# Substitutions in a VHH nanobody against a PIN domain-containing protein

Target, PIN domain-containing protein from Alicyclobacillaceae (possibly one domain of it): MGLSNSFQGIRRIALDTNCFIYYIEGSPWSEQLGAIFSSIETGEISGVTSSITLLETLAQPIRQKKRHLADLYRQTVMQFPHLTLREVDTKIAYRSAELRADYPFLKSPDAIQLATGLIEEASAFLTNDVRIPDIEMQGLRIIRFEEL

Starting binder, a VHH nanobody: QVQLVESGGGPVEAGGSLRLSCAASGRTSSTHLMAWFRQAPGKEREFLSVLNLYTGRTSIADSVKGRFTMSRDPAKITVYLQMNGLKPEDTAVYYCAASRFALPLAIFSEEGVSDWGQGTQVTVSS

Structure prediction before any mutation:
């Protein structure tokens, strides 16, 4: 199974939180996400996500006292082959602030994920969130799940 | 709930081969991974192999690499474990497992298992 035409020429892809949730727990996009994550696992492409992915994936399982599920998310996000888990440092924070200034509707978690993609030099950002603005002029193509 | 039924176990002479089967039934539409484990008397359960039902990719434990191969029937939720060059040390109860989680194969473990089969005995005589 190969990647769709939407991913032609992409060597490094940034992933928001929902990519992991819908990959790990299943979704209507499981086949397409499976292909993307398999390509990262084999090294065909590389992936990047912010450490806030841990915050956002773990909050609900922890609240529900599902420690086993929380551990699965943590291990997957932290140990996924060819996936960079980027810390939110001052460089990311500053870039996130610039994005929020340019796109006032953009919330901080989304700005951090986008900034992570930009700083880590991803060429694409995969999301199903309609609130994510098109920022292609800044070198980061937004790919939405319906394009898969 | 996914129900898993193993078959194909039994006695075999050292150097011989066996093919185990595991058929999944029930609510299988959310099953992403299927796997094989084994447990020898007095030992902890050991991971052997895992297969992603959507991509067909497999991972196999180093201890059995080259001798054991995992595959699937593409028409149904059935996976196989082909075991060649069997040794007395392979004597164990072999378990089929399924996971509703799509986890990377390289770090898959018992923690990712959603459903277990009852197991089938493999006995390798010298």
């Amino acid at each position: 199974m190969g990647l769709s035409n939407s991913f032609q020429g992409i060597r490094r892809i940034a992933l928001d939180t929902n990519c992991f949730i819908y990959y790990i727990e299943g979704s209507p996009w499981s086949e397409q996400l499976g292909a993307i994550f398999s390509s990262i696992e084999t090294g065909e492409i590389s992936g990047v996500t912010s450490s806030i992915t841990l915050l956002e994936t773990l909050a609900q399982p922890i609240r529900q006292k599902k420690r086993h599920l929380a551990d699965l998310y943590r291990q997957t996000v932290m140990q996924f082959p060819h996936l960079t888990l980027r810390e939110v440092d001052t460089k990311i924070a500053y870039r996130s602030a610039e994005l929020r200034a340019d796109y006032p509707f953009l919330k901080s978690p989304d700005a951090i994920q986008l900034a992570t993609g930009l700083i880590e030099e991803a060429s694409a950002f995969l999301t199903n969130d309609v609130r994510i603005p098109d920022i292609e002029m800044q070198g980061l193509r937004i790919i939405r799940f319906e394009e898969l | 709930q996914v129900q898993l039924v193993e078959s194909g176990g039994g006695p075999v002479e050292a150097g011989g081969s066996l093919r185990l089967s595991c058929a999944a039934s029930g609510r299988t539409s959310s099953t992403h991974l299927m796997a094989w484990f084994r447990q020898a008397p007095g030992k902890e359960r050991e991971f052997l192999s895992v297969l992603n039902l959507y991509t067909g990719r497999t991972s196999i434990a180093d201890s059995v690499k080259g001798r054991f191969t995992m595959s699937r029937d593409p028409a149904k939720i059935t996976v196989y474990l082909q075991m060649n060059g069997l040794k007395p040390e392979d004597t164990a109860v072999y378990y089929c497992a399924a996971s509703r989680f799509a986890l990377p194969l390289a770090i898959f473990s018992e923690e990712g298992v959603s459903d277990w089969g009852q197991g089938t005995q493999v006995t390798v005589s010298s």

## The site and the starting interface

PIN domains are best known as a nuclease fold. Nothing in this work was tested at the bench: the structures are modelled, and each effect on binding is a computed prediction. Residues are numbered sequentially along each chain, not by an antibody scheme.

The site on the target was largely helical. One part was formed by Tyr23, Ile24 and Glu25, a second by helical residues between Ser30 and Thr42, and a third by helical residues between His68 and Gln79. Loop residues Met1, Gly26, Phe80 and Pro81 completed it. The surface therefore mixed greasy side chains (Ile24, Leu69, Leu72, Phe80) with acidic ones (Glu25, Glu31, Glu41).

The starting nanobody met this site mainly through CDR3. Its Phe101 lay against the target's Ile24, Glu25, Leu69 and Leu72, Leu103 against Leu72, and Pro104 against Thr76 and Phe80. Ala102 touched Tyr23 and shared a backbone-to-backbone hydrogen bond with Ile24. The backbones of Leu105 and Ala106 hydrogen-bonded to Glu41, and Ile107 and Glu111 reached Gln75, Gln79 and His68. From CDR2, Arg57 formed a salt bridge with Glu41 and packed on Thr42.

## CDR3 against Tyr23, Ile24 and the leucines

The first mutant carried Ala102 to Val in CDR3, and it was predicted to weaken binding. In the lead, Ala102 sat against the target's Tyr23 while its backbone bonded to Ile24. The model could not place the mutant reliably, so its new contacts are unknown. One inference is that the bulkier valine fitted poorly where a small side chain had sat close to Tyr23. The starting design remained the current lead.

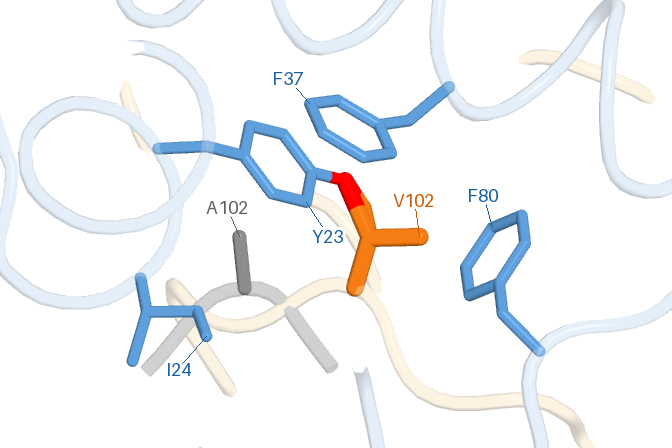
Close-up of Ala102 to Val near the target's Tyr23, Ile24, Phe37 and Phe80, with the old side chain gray, the new one orange and target residues blue. Throughout, dashed lines are the polar contacts of just the one model drawn; only those that persist from model to model count as bonds in the text.

Next came Phe101 to Lys, also in CDR3, which was predicted to weaken binding. The phenylalanine had packed on the target's Ile24, Glu25, Leu69 and Leu72, and no dependable arrangement emerged for the lysine. A charged side chain probably suited this mostly greasy surface poorly, even with Glu25 nearby. The lead did not change.

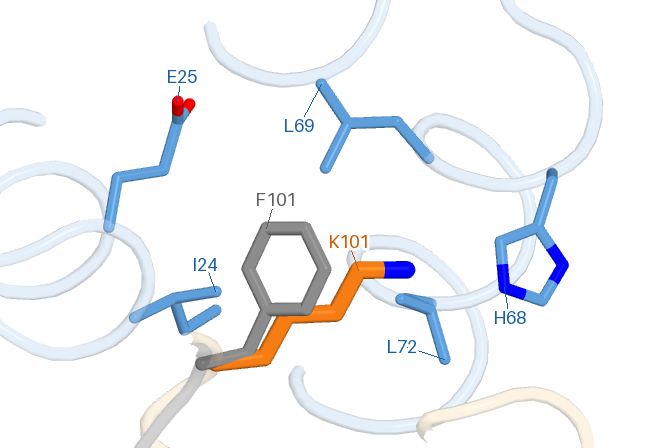
Close-up of Phe101 to Lys, laid onto the earlier design's pose, with the target's Ile24, Glu25, His68, Leu69 and Leu72.

## CDR2 at Gly34 and Ser38, and CDR3 at Glu41

Asn52 to His, in CDR2, was predicted to strengthen binding by a large margin. The asparagine had made no steady contact with the target, whereas His52 lightly touched the target's Gly34 and Ser38. Elsewhere, the binder's His32 in CDR1 gained a hydrogen bond to Ser30. These are modest changes for so large an effect, and they may not explain all of it. This mutant became the current lead, carrying His52.

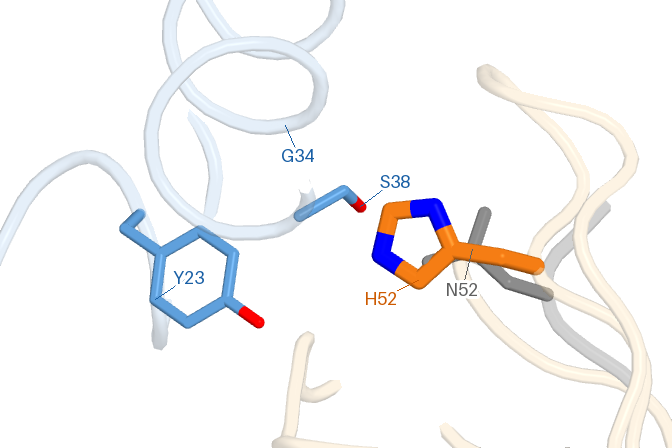
Close-up of Asn52 to His near the target's Tyr23, Gly34 and Ser38.

In that background, Leu105 to Tyr in CDR3 was predicted to weaken binding severely. Leu105 had contributed a hydrogen bond from its backbone to the target's Glu41, a contact that does not depend directly on the side chain. The model offered no trustworthy placement for Tyr105. The larger ring may have been hard to accommodate here, disturbing the backbone contact indirectly. His52 stayed in the lead, and so did Leu105.

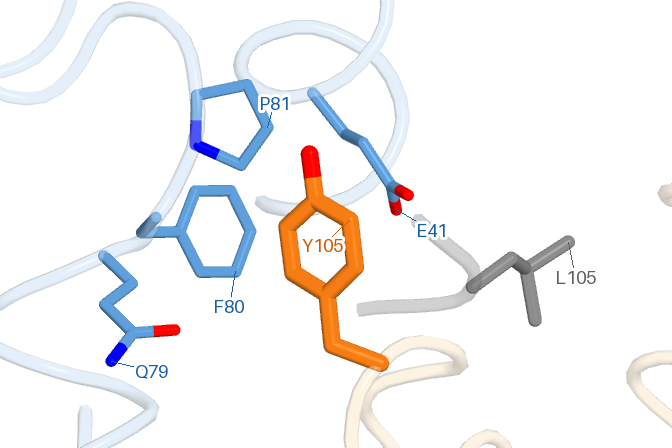
Close-up of Leu105 to Tyr, laid onto the earlier design's pose, with the target's Glu41, Gln79, Phe80 and Pro81.

Position 101 was then altered again, with Phe101 to Asn, and binding was predicted to weaken greatly. In the current lead, Phe101 packed on the target's Ile24, Leu69 and Leu72, while the asparagine had no confidently modelled contacts. Asparagine is smaller and polar, so it probably offered those hydrophobic neighbours little. Phe101 was retained.

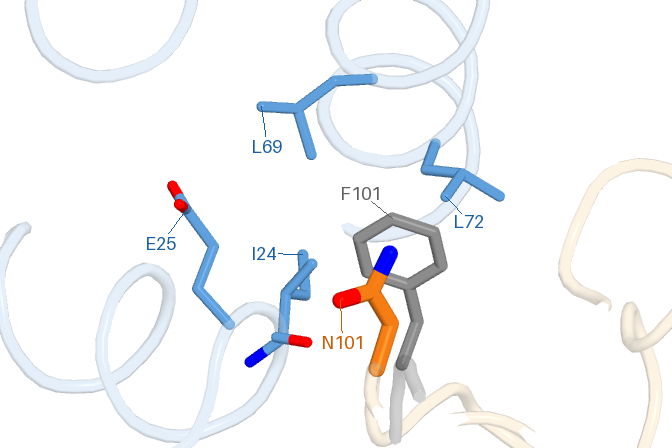
Close-up of Phe101 to Asn near the target's Ile24, Glu25, Leu69 and Leu72.

His52 to Thr returned to CDR2 and was predicted to leave binding essentially unchanged. Thr52 lost the light touch on the target's Gly34 and Ser38, and the binder's His32 lost its hydrogen bond to Ser30. Since binding was predicted to hold without either, those contacts do not account for the earlier gain at position 52; its cause remains unclear. The lead kept His52.

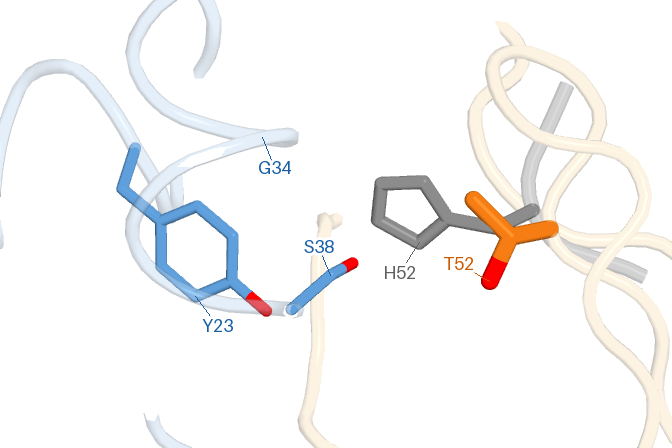
Close-up of His52 to Thr near the target's Tyr23, Gly34 and Ser38.

## CDR1 at Ser30 and the CDR3 ridge

A double mutant combined Ala102 to Gly with Leu103 to Asp, both in CDR3, and was predicted to weaken binding drastically. Ala102 had touched the target's Tyr23 and bonded to Ile24 through its backbone, and Leu103 had packed on Leu72. Neither new residue could be placed with confidence. A negative charge facing Leu72 is a plausible liability, but the two substitutions were not separated. The lead was unaltered.

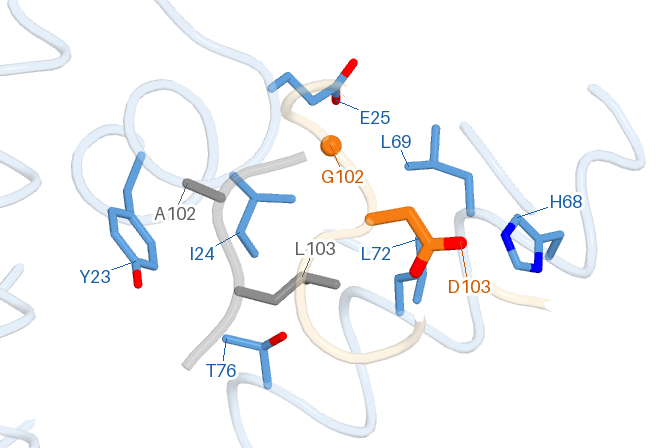
Close-up of Ala102 to Gly and Leu103 to Asp, laid onto the earlier design's pose, with the target's Tyr23, Ile24, Glu25, His68, Leu69, Leu72 and Thr76.

In CDR1, His32 to Thr was predicted to weaken binding by a wide margin. His32 had hydrogen-bonded to the target's Ser30, and Thr32 made no steady contact. Yet the same hydrogen bond had vanished in the His52 to Thr mutant at no predicted cost, so its loss alone is not a sufficient explanation. The lead retained His32.

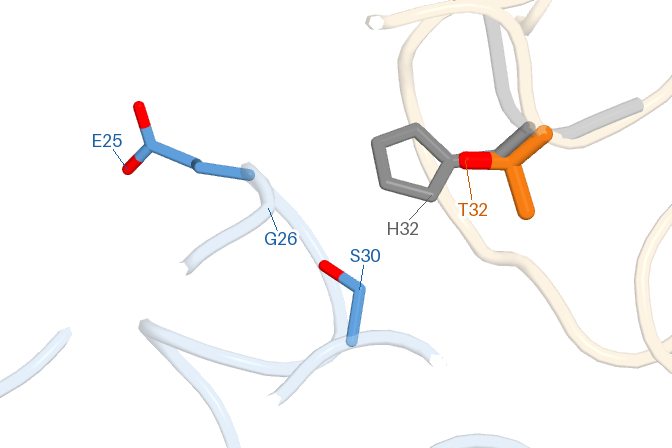
Close-up of His32 to Thr near the target's Glu25, Gly26 and Ser30.

Pro104 to Met, back in CDR3, was predicted to weaken binding strongly. The proline had packed on the target's Thr76 and Phe80, but the methionine yielded no reliable pose. Both side chains are nonpolar, so greasiness alone was evidently not enough; proline's compact, rigid ring may have mattered. Pro104 stayed in place.

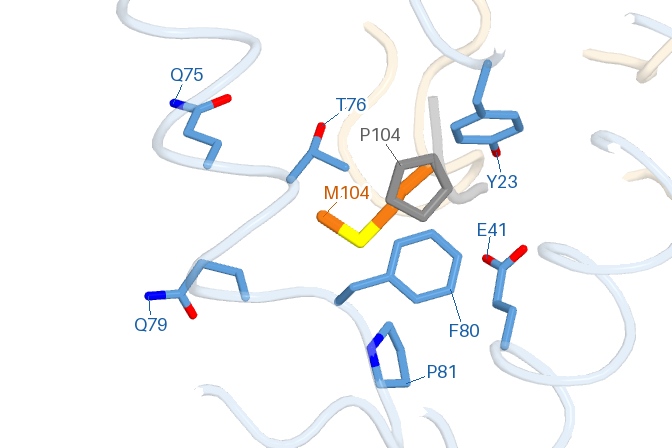
Close-up of Pro104 to Met near the target's Tyr23, Glu41, Gln75, Thr76, Gln79, Phe80 and Pro81.

With Phe101 to Tyr, binding was predicted to strengthen. Tyr101 packed on the same target residues as the phenylalanine had, namely Ile24, Leu69 and Leu72, while His32 lost its hydrogen bond to Ser30. The aromatic ring was preserved, which fits the poorer predictions for lysine and asparagine, but the contacts do not show why tyrosine should surpass phenylalanine. The new current lead carried His52 and Tyr101.

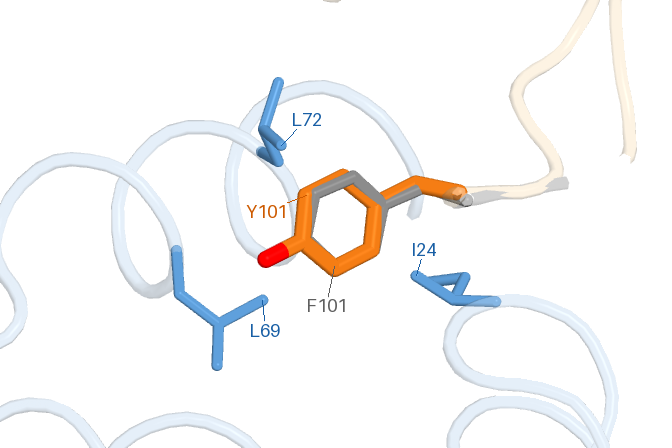
Close-up of Phe101 to Tyr near the target's Ile24, Leu69 and Leu72.

## Tyr54 at Ser30 and Glu31, and CDR3 from 103 to 112

The following mutant paired Tyr54 to Gly in CDR2 with Leu105 to Arg in CDR3, and was predicted to weaken binding profoundly. Tyr54 had packed on the target's Ser30 and Glu31, and the backbone of Leu105 had bonded to Glu41. No firm placement was obtained for either replacement. Glycine removed a whole aromatic side chain and arginine added bulk and charge, so either could have done harm. Both original residues remained in the lead.

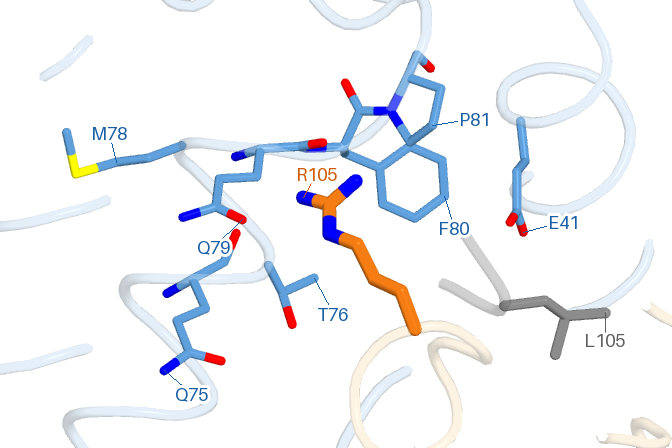
Close-up of Leu105 to Arg, laid onto the earlier design's pose, with the target's Glu41, Gln75, Thr76, Met78, Gln79, Phe80 and Pro81.

Tyr54 to Phe, tried alone, was predicted to make almost no difference to binding. Phe54 still packed on the target's Ser30 but no longer on Glu31. The two side chains differ only by a hydroxyl group, which therefore seems to have contributed little; the shared ring may be the useful part. The lead kept Tyr54.

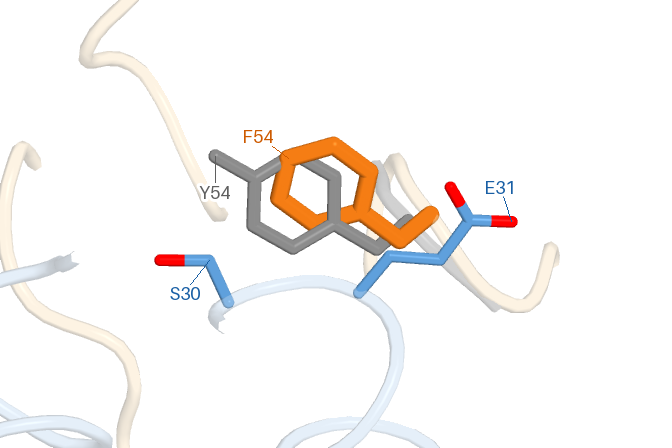
Close-up of Tyr54 to Phe near the target's Ser30 and Glu31.

Two CDR3 substitutions, Ala106 to Met and Gly112 to Leu, were introduced together and predicted to weaken binding markedly. Ala106 had hydrogen-bonded through its backbone to the target's Glu41, and Gly112 had only grazed Leu72. The model was not confident about where either new side chain went. Both changes added considerable bulk, a possible cause, though the result cannot be assigned to one of them. The lead stood.

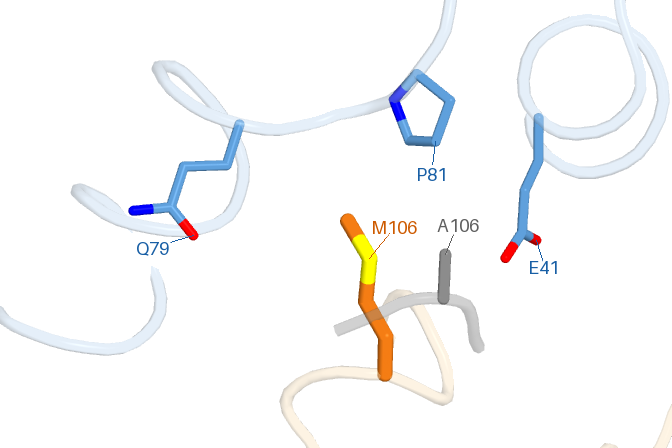
Close-up of Ala106 to Met near the target's Glu41, Gln79 and Pro81.

Leu103 to Met and Glu111 to Gln, also in CDR3, formed the next pair, which was predicted to strengthen binding. Met103 still packed on the target's Leu72 and added a backbone hydrogen bond to Tyr23. Gln111 kept the backbone hydrogen bond to His68 that Glu111 had made. Pro104 gained packing on Glu41 and Pro81, while Ile107 lost its contact with Gln79. The added contacts around 103 and 104 may explain the gain, but the pair was never split. Both substitutions entered the current lead, alongside His52 and Tyr101.

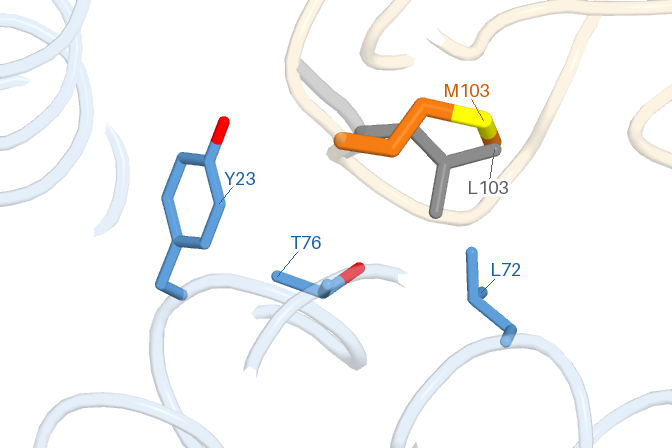
Close-up of Leu103 to Met near the target's Tyr23, Leu72 and Thr76.

## CDR2 and CDR3 across the whole site

Tyr54 to Arg in CDR2 was combined with Arg100 to Lys in CDR3, and binding was predicted to weaken heavily. Arg54 only brushed the target's Glu31, where Tyr54 had packed on both Ser30 and Glu31. Lys100 kept a faint contact with Ile24 but lost the one Arg100 had made with Glu25. The reduced packing at position 54 is the clearer change, and opposite charge near Glu31 evidently did not make up for it, although the effects were not isolated. The lead was left as it was.

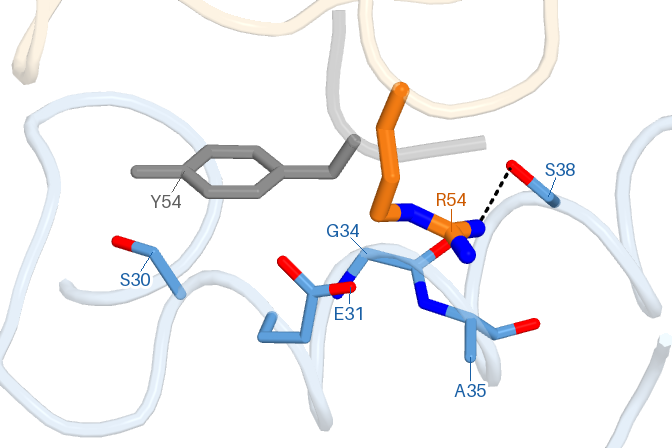
Close-up of Tyr54 to Arg near the target's Ser30, Glu31, Gly34, Ala35 and Ser38.

Pro104 to Val and Ile107 to Val were made together in CDR3, and were predicted to weaken binding very substantially. Pro104 had packed on the target's Glu41, Thr76, Phe80 and Pro81, and Ile107 on Gln75. Neither valine had a believable modelled position. Valine is nonpolar but lacks proline's ring, and at 107 it is slightly smaller than isoleucine; the pair does not reveal which change mattered more. Neither was adopted.

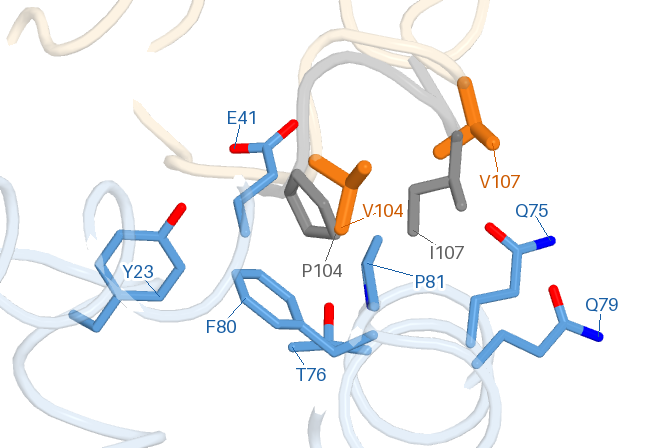
Close-up of Pro104 to Val and Ile107 to Val near the target's Tyr23, Glu41, Gln75, Thr76, Gln79, Phe80 and Pro81.

Thr55 to Val in CDR2 came with Tyr101 to Asp in CDR3, and the mutant was predicted to weaken binding dramatically. Val55 packed more firmly on the target's Gly34 and Ser38 than Thr55 had. Asp101, however, kept only Leu72 from a set that had included Ile24, Glu25 and Leu69, and Pro104 lost its packing on Glu41 and Pro81. An acidic residue beside Glu25 and hydrophobic side chains is a likely handicap, but this remains an inference from a double substitution. Thr55 and Tyr101 were kept.

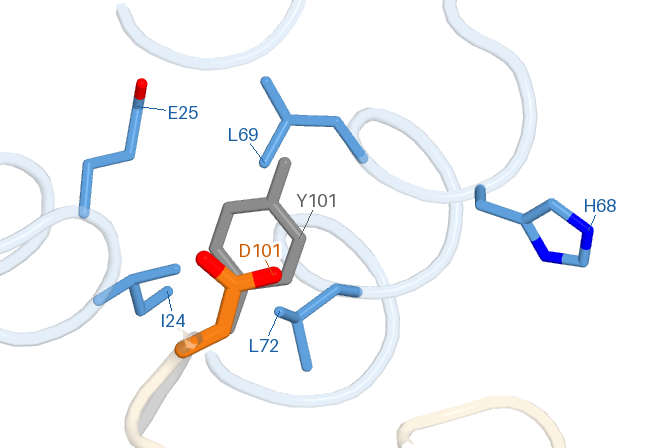
Close-up of Tyr101 to Asp near the target's Ile24, Glu25, His68, Leu69 and Leu72.

Pro104 to Ile, made alone, was predicted to weaken binding severely. The proline's contacts with the target's Glu41, Thr76, Phe80 and Pro81 could not be traced in the mutant, whose pose was unreliable. Like methionine, isoleucine is nonpolar but lacks the proline ring, so shape and rigidity again seem more relevant than greasiness. The lead was not replaced.

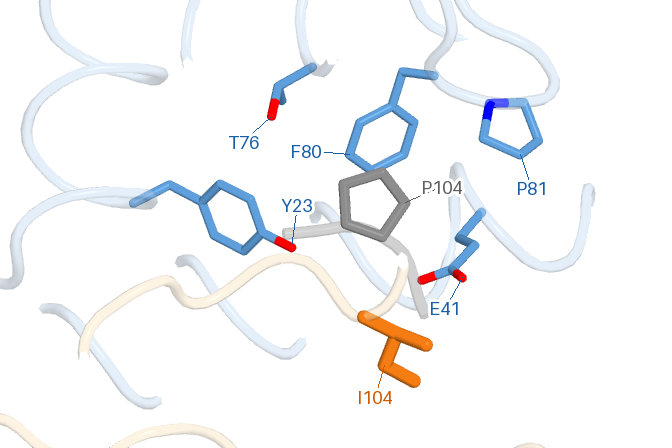
Close-up of Pro104 to Ile, laid onto the earlier design's pose, with the target's Tyr23, Glu41, Thr76, Phe80 and Pro81.

## The final design and what this target wants

The best design overall was the last lead, which differed from the start by Asn52 to His, Phe101 to Tyr, Leu103 to Met and Glu111 to Gln. It was predicted to bind far more strongly than the starting nanobody, and its interface was modelled with confidence.

Final binder: QVQLVESGGGPVEAGGSLRLSCAASGRTSSTHLMAWFRQAPGKEREFLSVLHLYTGRTSIADSVKGRFTMSRDPAKITVYLQMNGLKPEDTAVYYCAASRYAMPLAIFSEQGVSDWGQGTQVTVSS

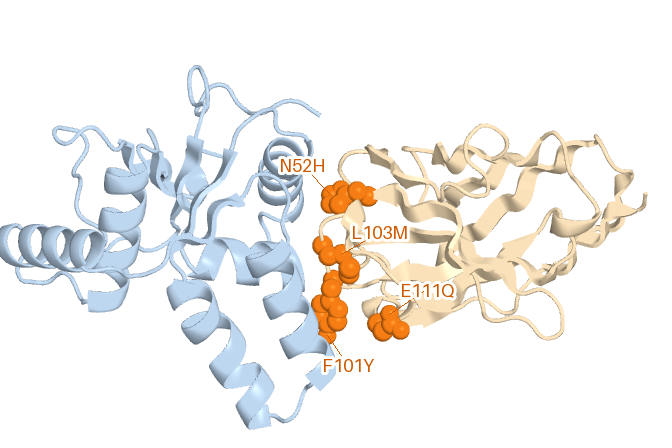
The whole final complex, with the target pale blue, the binder pale orange and the side chains that differ from the start shown as orange spheres.

The predictions favor a binder whose CDR3 carries most of the interface. Position 101 calls for an aromatic side chain against the target's Ile24, Leu69 and Leu72: tyrosine was preferred to phenylalanine, while lysine and asparagine fared worse, as did aspartate in a double mutant. Position 102 favors alanine over valine beside Tyr23; glycine was tried only together with another change. Position 104 should remain proline, since methionine and isoleucine were each predicted to be much poorer on their own.

At 103, a nonpolar side chain suits Leu72. Methionine there is favored in combination with glutamine at 111, with the credit unassigned. Leucine at 105 is preferred to tyrosine, even though its listed contact with Glu41 runs through the backbone. Bulk at 106 and 112 is best treated with caution, because those positions were tested only as a pair.

In CDR2, an aromatic residue at 54 suits the surface at Ser30 and Glu31, with tyrosine and phenylalanine nearly equivalent. Histidine or threonine at 52 is favored over asparagine, for reasons the contacts leave open. Arg57 kept its salt bridge with Glu41 in the final design, and is sensible to preserve, although no substitution there was examined. In CDR1, histidine at 32 is favored over threonine, but its intermittent hydrogen bond to Ser30 does not explain why.

The main things to avoid are charged or small polar side chains facing the Ile24 and leucine patch, and replacement of Pro104 by a flexible or branched nonpolar residue.